The starting design is a 122-residue nanobody set against a bacterial hydrogenase formation chaperone of the HypC/HybG/HupF family. Every structure and outcome here is a model's prediction, not an experimental result.

Target: MCLAIPGKVLETHLDHEMRMAKVEFGGIIKRICLEYVPEAKIGDYVLVHVGFALAIVDEEEAKRIYEMLESMGGLEELNDPPESERPPTQTLWRRVEPSEAVSLP

Starting design: QVQLVESGGGVVQAGGSLRLSCAASGSTSGIFQMAWYRQAPGNVRRLVAAINILSGRINYEDSVRGRFTISRDNAENTVSLQMNSLKPEDTAIYYCNVARIDLVRNVVSSSWGQGTQVTVSS

Co-folded model of the target and the binder:
């Protein structure tokens, strides 16, 4: 099972009309797409998977999940350099018909 | 592979109501959001309403808040949009959208319905 990693939203910005955030995970900062959590604000905690925030969680839940992942060695993907990658520029509008998406015929 | 089937569109007079429905089938594991978007002629497709399944949060476009209600049936993977107090500016093609975590391919993806026309006449 691929686990979502909780992090704190430090700042947000628009990139090609897509809301992006810098999200902190235990001192490591990554750029995360907020497309699926449009209500997210600075200071919120979000569950992150493959560069996307999936949901907002409260601080207590975020801390509990992070500590669990840390104890299991489940934070290894955070070792990539912070800010070394441009954020995903893909949005719902540009993901029609990638190989991983299916639309009705 | 998620297939989406929309229904419930049509022509209605201003002040009237419509209920849209969208059923998801196929590879439905990992769905974390179900939503409705709309696209008026000459405009980009924009979010109307979304339910986040992980958090339970619901979001509405400001222009529809208080008039539209999104709801979801977990057992049937169905999302509905109750549209009340319809206005001519609500005229658009309405699209069902489902966002999904695909753990096998390790991606986040979304699927779109073909759209259903809603026309609100004066």
């Amino acid at each position: 099972m691929c686990l979502a990693i909780p992090g704190k939203v430090l700042e947000t910005h628009l990139d090609h009309e897509m809301r992006m955030a810098k999200v902190e995970f235990g001192g490591i900062i990554k750029r995360i797409c907020l497309e699926y959590v449009p209500e997210a604000k600075i200071g919120d905690y979000v569950l992150v998977h493959v560069g996307f925030a999936l949901a907002i969680v409260d601080e207590e839940e975020a801390k509990r999940i992070y500590e669990m992942l840390e104890s299991m060695g489940g934070l290894e993907e955070l070792n990539d350099p912070p800010e070394s990658e441009r954020p995903p520029t893909q949005t719902l509008w540009r993901r029609v018909e990638p190989s991983e998406a299916v639309s009705l015929p | 592979q998620v297939q989406l089937v929309e229904s419930g569109g049509g022509v209605v007079q201003a002040g009237g109501s419509l209920r849209l429905s969208c059923a998801a089938s196929g590879s439905t594991s990992g769905i974390f959001q179900m939503a409705w978007y709309r696209q008026a002629p000459g405009n980009v497709r924009r979010l109307v309403a979304a339910i986040n399944i992980l958090s339970g949060r619901i979001n509405y476009e400001d222009s529809v808040r208080g008039r539209f209600t999104i709801s979801r049936d977990n057992a049937e993977n169905t999302v509905s949009l109750q549209m009340n107090s319809l206005k001519p500016e609500d005229t658009a093609i309405y699209y069902c959208n489902v966002a999904r975590i695909d753990l096998v391919r390790n991606v986040v993806s979304s699927s779109w319905g073909q759209g259903t026309q809603v026309t609100v006449s004066s």

Numbering runs sequentially along each chain. In CDR1, Phe32 rests against target Tyr36 and Leu54, and Gln33 hydrogen-bonds to the backbone of Tyr36. In CDR2, Asn52 bonds to the backbone of target Leu54, the binder's own Leu54 covers target Leu54 and Ala55, and Arg57 and Asn59 meet target Glu39. CDR3 reaches target Cys2, Tyr36, His49, Val50, Phe52 and Leu54.

Each candidate makes replacements in the binder and is compared with the template, the best design so far.

Q: Do Leu54Val, Leu103Pro and Ser111Gly together make this a weaker binder?

A: Yes, far weaker in the prediction, with no reliable placement on the target. In the template, binder Leu54 covers target Leu54 and Ala55, Leu103 meets target Cys2, and Ser111 is peripheral. Valine shortens the reach, while proline and glycine may reshape CDR3, but their effects cannot be separated.

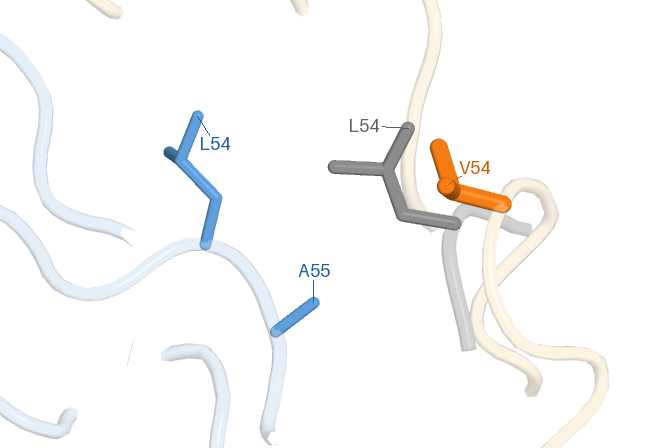
Leu54Val overlaid on the template's pose near target Leu54 and Ala55, with the old side chain gray, the new one orange and target residues blue. These views use one predicted model apiece and draw its polar contacts as dashes; the text follows the consensus of the predictions, so the two can differ.

Q: If we swap in Phe32Tyr, Gln33Lys and Asn52Arg, does the binder hold on any differently?

A: Yes, its predicted hold is much poorer, and no credible complex emerges. The original residues lie against target Tyr36 and Leu54 or bond to their backbones. Long, positive side chains may fit badly there, though no single replacement can be blamed.

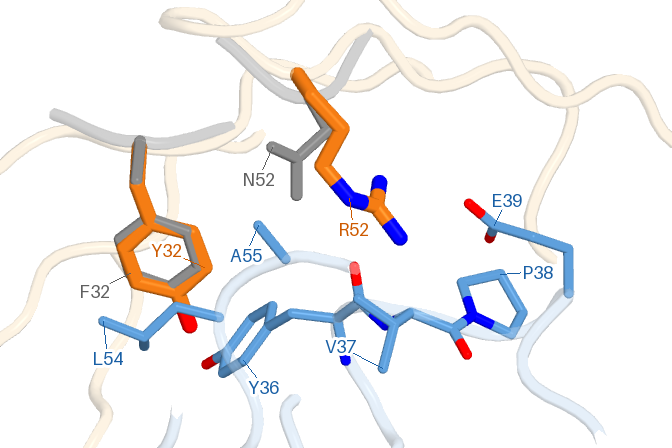
Asn52Arg and Phe32Tyr overlaid on the template's pose near target Tyr36, Glu39 and Leu54.

Q: After Gln33Asn, does binding go down?

A: No, predicted binding goes up. The shorter amide trades its bond to the backbone of target Tyr36 for packing against that residue, and the binder resettles. Binder Asn52 now bonds to that backbone, framework Tyr37 bonds to target Glu35, and Asn59 meets target Pro38, although Val108 leaves Tyr36. The shortening seems to let neighbors engage. This candidate becomes the template.

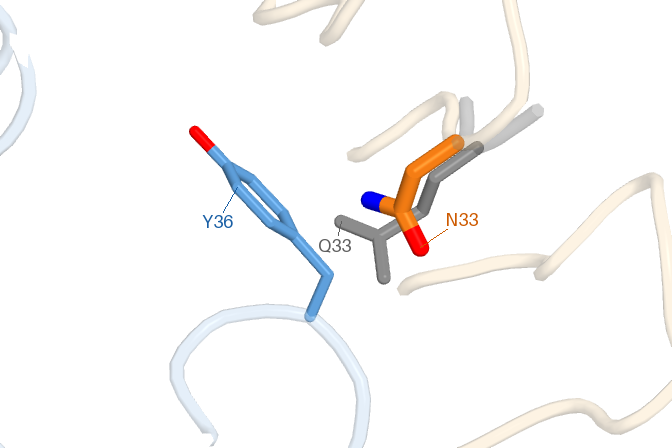
Gln33Asn beside target Tyr36.

Q: So if I introduce Phe32Tyr alone, does binding drop?

A: Yes, the predicted drop is steep, and the binder has no dependable position. Phe32 sits against target Tyr36 and Leu54. Tyrosine adds only a hydroxyl, which probably finds neither room nor a partner in this nonpolar spot.

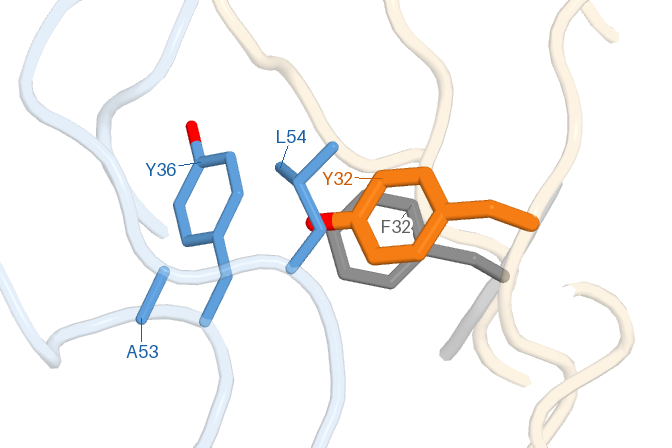
Phe32Tyr near target Tyr36, Ala53 and Leu54.

Q: Assuming Asn52His were built, would it beat the template?

A: Probably not; it is predicted to fall far short, without a convincing binding arrangement. Asn52 hydrogen-bonds to the backbones of target Tyr36 and Leu54. Histidine can form such bonds too, but its ring likely cannot match the amide's geometry.

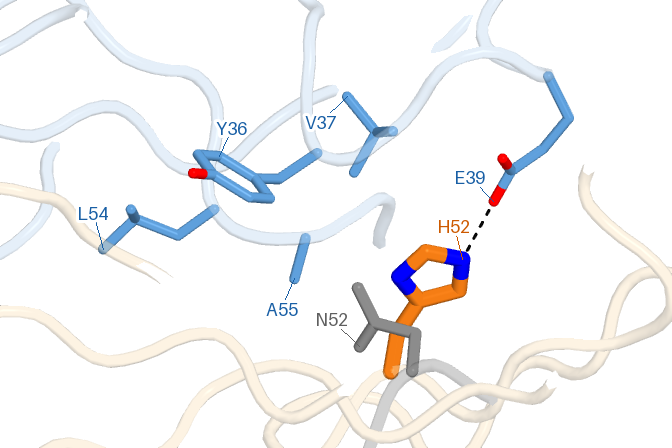
Asn52His near target Tyr36, Val37 and Leu54.

Q: Do Leu54Ile, Val107Ser and Ser109Asp make the binder weaker?

A: No, stronger in the prediction. Ile54 keeps the nonpolar contact with target Leu54 and Ala55, Ser107 only grazes target His49 and Val50, and position 109 still has no lasting partner. The binder moves, and Asn52 loses its bond to target Tyr36. These contacts do not explain the gain or single out a replacement. All three enter the template.

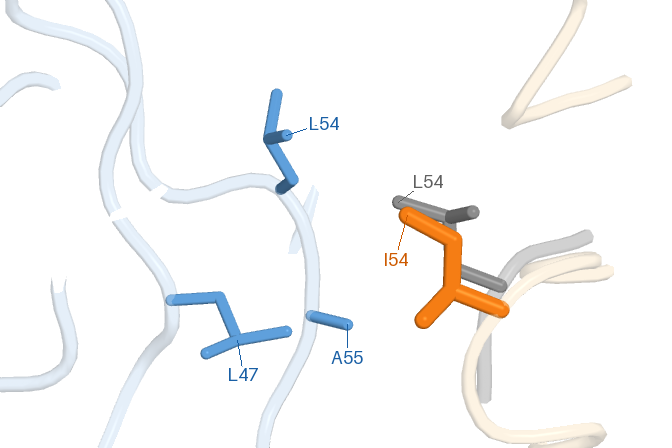
Leu54Ile among target Leu47, Leu54 and Ala55.

Q: Might Leu103Tyr leave this a weaker binder?

A: Not weaker; it is predicted to be stronger. In this template, Leu103 only brushes target Cys2 and His49. Tyrosine lies against target Cys2 and Leu104 and hydrogen-bonds to the backbone of Pro105, while an adjustment in position lets binder Asn106 bond to target His49. A ring with a polar tip appears to suit the place where the target's two ends meet. Tyr103 joins the template.

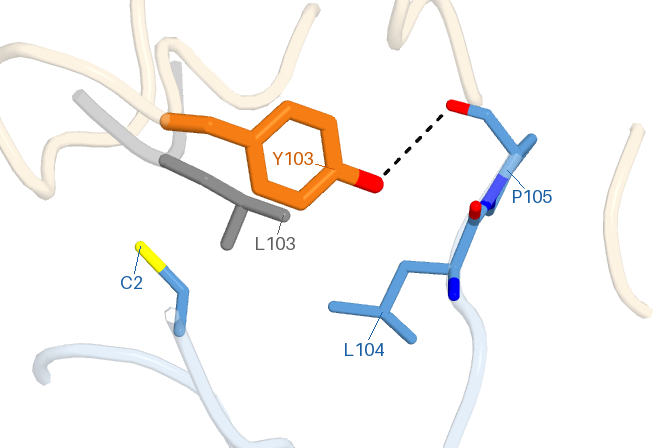
Leu103Tyr with target Cys2, Leu104 and Pro105, the old binder overlaid on the new pose.

Q: If we swap in Ile54Pro, does the hold change?

A: Yes, the modelled hold is far weaker. Ile54 spans target Leu54, Ala55 and Pro105, whereas proline keeps only Ala55. The binder also moves, and Arg57 loses its packing against target Glu39. Proline probably covers too little of this patch and may distort CDR2.

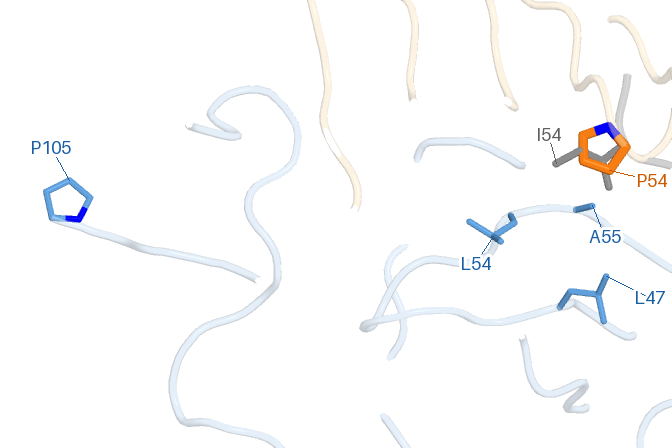
Ile54Pro near target Leu47, Leu54, Ala55 and Pro105.

Q: After Phe32Val, does binding go down?

A: Yes, computed binding goes down. Valine loses target Tyr36 and hardly reaches target Leu54. As the binder resettles, Asn52 regains its bond to the Tyr36 backbone, but Asn106 loses its bond to target His49. Valine seems too small to fill the space the ring occupies.

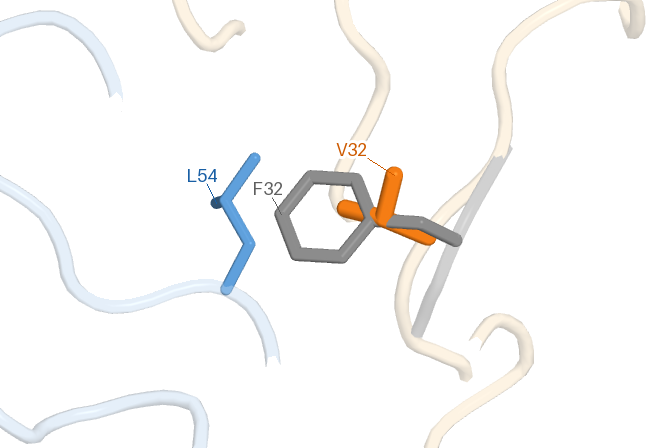
Phe32Val beside target Leu54, the old binder overlaid on the new pose.

Q: If I introduce Ile101Pro, does binding drop?

A: Yes, sharply, according to the model. Ile101 nestles against target Leu54 and Leu104, while proline meets target His49 instead. The bonds from binder Tyr37 to target Glu35 and from Asn106 to His49 vanish, as does the contact between Ile54 and target Leu54. Such scattered losses suggest that Ile101 helps seat the whole binder.

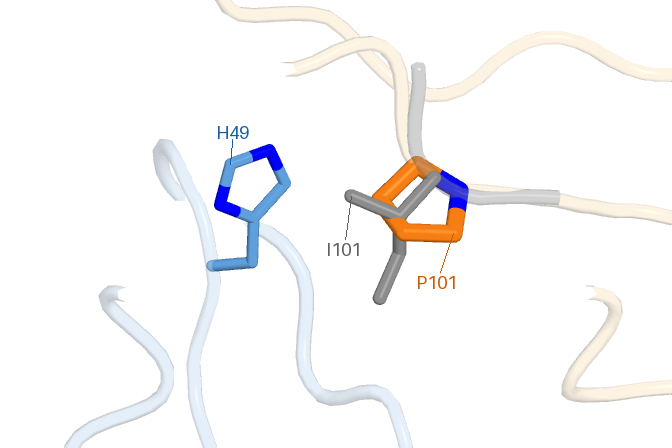
Ile101Pro beside target His49, the old binder overlaid on the new pose.

Q: Would a candidate with Ile31Leu, Phe32Ile and Tyr103Asp beat the template?

A: Probably not; it is expected to fall short. Position 31 loses a faint touch on target Pro105, and Ile32 keeps target Tyr36 but not Leu54. Asp103 meets target Met1 in place of Cys2, Leu104 and Pro105. Binder Asn52 and Val108 pick up target Tyr36, but Asn52 leaves Ala55 and Asn106 loses its bond to His49. Removing either aromatic ring could account for the decline.

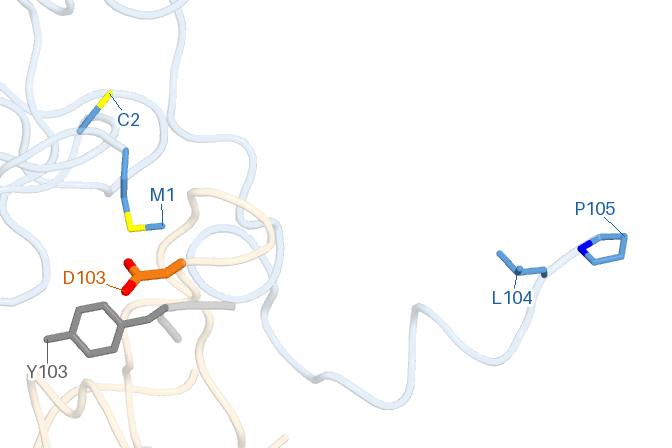
Tyr103Asp near target Met1, Cys2, Leu104 and Pro105.

Q: Does Arg57Gly make the binder weaker?

A: Yes, much weaker in the prediction. Arg57 lies along target Glu39 and Ile56 and forms a salt bridge with Glu39, none of which glycine can do. The binder shifts, and Asn59 also loses target Pro38 and its bond to Glu39. Arginine's length and charge appear to secure this edge.

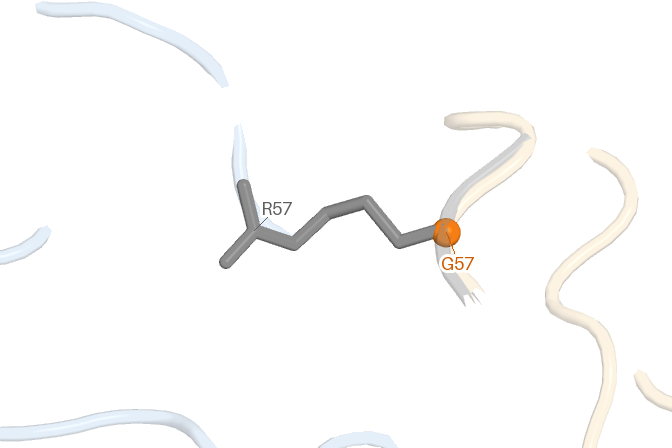
Arg57Gly, the old binder overlaid on the new pose, with no target residue near enough to draw.

Q: Might Asn33Leu leave this a weaker binder?

A: Yes, it is predicted to be far weaker. The binder adopts a different placement, with Leu33 against target Ile65, Met68, Leu69 and Met72 rather than Tyr36. Leucine is close to asparagine in size, so the small amide's polarity probably matters for keeping the original arrangement.

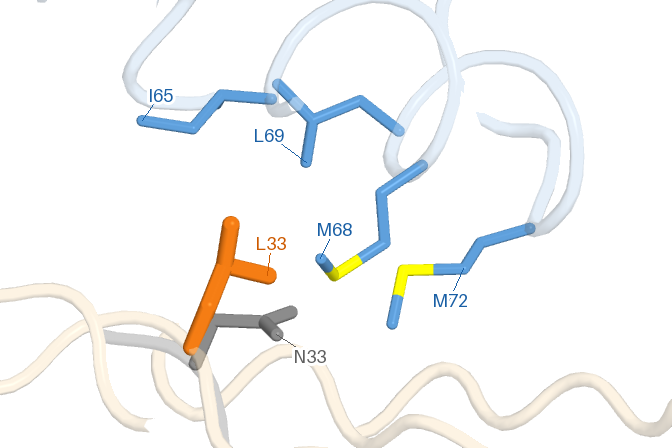
Asn33Leu among target Ile65, Met68, Leu69 and Met72, the old binder overlaid on the new pose.

Q: If we swap in Val108Trp, does the binder hold on differently?

A: Yes, the predicted hold falls greatly, and the model cannot place it with confidence. Val108 fits against target Val50 and Phe52. Tryptophan is also hydrophobic, but is probably too bulky for that space.

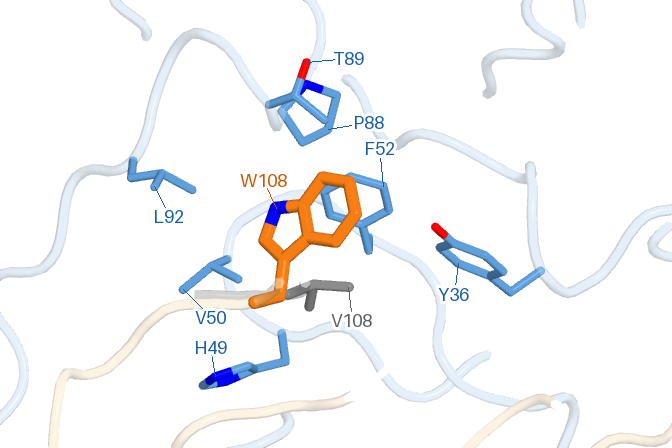
Val108Trp overlaid on the template's pose near target Tyr36, His49, Val50 and Phe52.

Q: After Asn52Thr, does binding go down?

A: Yes, predicted binding falls a long way, with no trustworthy complex. Asn52 bonds to the backbone of target Leu54 and rests against Ala55. Threonine is polar but shorter and branched. Together with the histidine result, this suggests a need for asparagine's particular reach and shape.

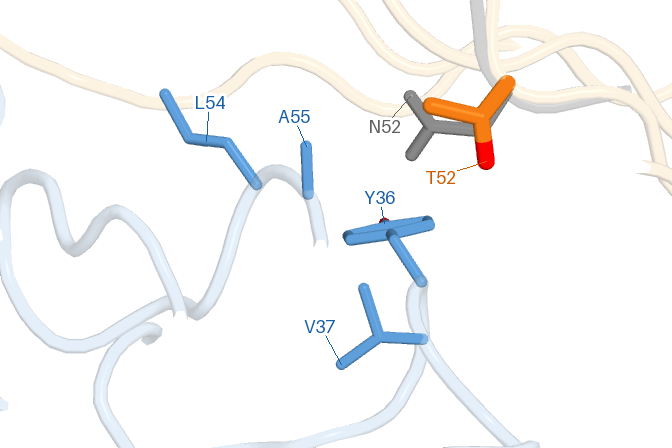
Asn52Thr overlaid on the template's pose near target Tyr36, Leu54 and Ala55.

Q: If I introduce Asp102Leu, does binding drop?

A: Yes, it drops in the model. Neither residue keeps up any contact with the target, so the interface offers no explanation. Aspartate may help shape CDR3 or simply suit an exposed position.

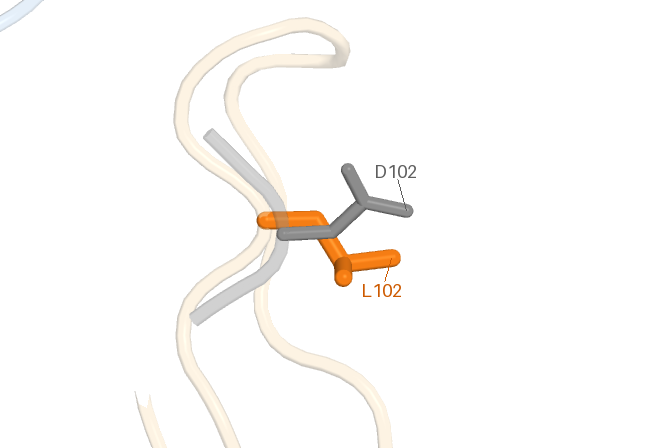
Asp102Leu, the old binder overlaid on the new pose, with no target residue near enough to draw.

Q: Assuming Tyr103Phe were built, would it beat the template?

A: Probably not; its predicted binding is weaker. Without the hydroxyl, the bond to the backbone of target Pro105 is gone, and the ring moves from target Cys2 and Leu104 to Met1. The polar tip seems to hold the ring in place.

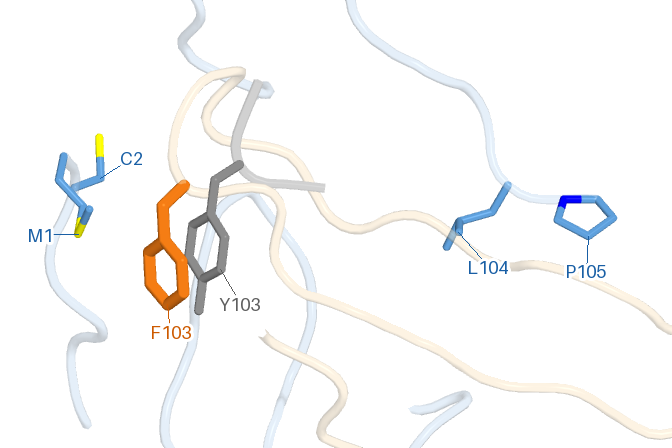
Tyr103Phe near target Met1, Cys2, Leu104 and Pro105.

Q: Do Asn33Arg, Ile54Glu and Tyr103Leu make the binder weaker?

A: Yes, far weaker by prediction, and its position becomes uncertain. The candidate puts a long, positive side chain where asparagine meets target Tyr36, brings an acid to the nonpolar patch at target Leu54 and Ala55, and removes the tyrosine that bonds to Pro105. Any of these could contribute.

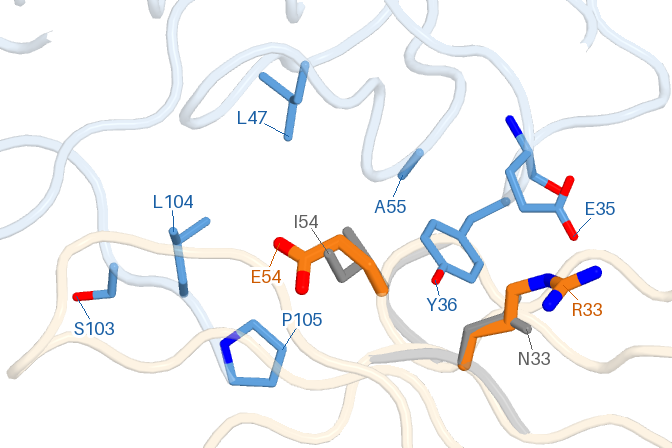
Ile54Glu and Asn33Arg overlaid on the template's pose near target Glu35, Tyr36, Ala55 and Pro105.

Q: Might Asn59Asp leave this a weaker binder?

A: Yes, the model makes it much weaker. Asn59 rests against target Pro38 and Glu39 and hydrogen-bonds to Glu39. Aspartate has nearly the same shape but sets a negative charge beside that glutamate. Repulsion is the likely cause, and a new contact between binder Val108 and target Tyr36 does not make up for it.

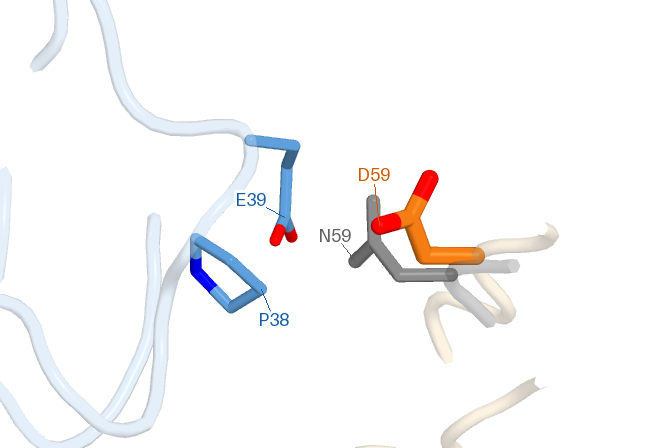
Asn59Asp beside target Pro38 and Glu39.

The best design overall carries Gln33Asn, Leu54Ile, Leu103Tyr, Val107Ser and Ser109Asp. It is predicted to bind far better than the start, with moderate confidence in the modelled interface.

Final design: QVQLVESGGGVVQAGGSLRLSCAASGSTSGIFNMAWYRQAPGNVRRLVAAINIISGRINYEDSVRGRFTISRDNAENTVSLQMNSLKPEDTAIYYCNVARIDYVRNSVDSSWGQGTQVTVSS

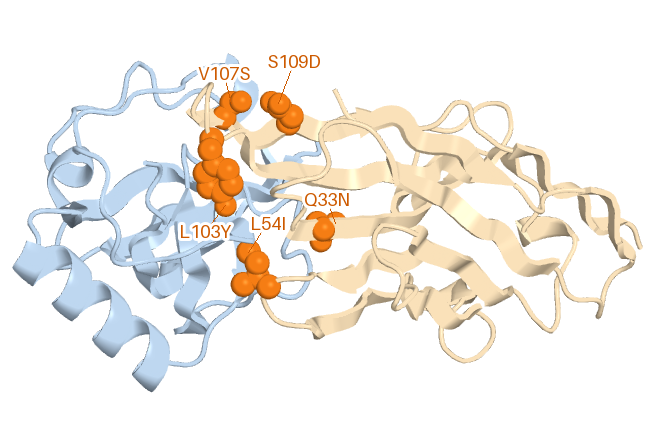
The whole final complex, target pale blue and binder pale orange, with side chains that differ from the start as orange spheres.

The predictions favor a closely fitted nonpolar center on this target. Binder Phe32 spans target Tyr36 and Leu54, Ile54 and Ile101 flank that same leucine, and a compact Val108 meets target Val50 and Phe52. Around this center they favor small amides: Asn33 against target Tyr36, and Asn52 bonding to the backbone of target Leu54.

At the edges, target Glu39 is best served by a positive Arg57 and a neutral hydrogen-bond donor at binder position 59. Target Cys2, Leu104 and Pro105 suit a tyrosine at 103, with both ring and hydroxyl. Hydrogen bonds from binder Tyr37 to target Glu35, Asn106 to His49, and the Gly30 backbone to Pro105 complete the modelled interface.

The predictions disfavor a smaller side chain or an added hydroxyl at binder position 32, leucine at 33 or 102, substitutes for Asn52, proline at 54 or 101, great bulk at 108, and either removing Arg57 or placing an acid next to target Glu39.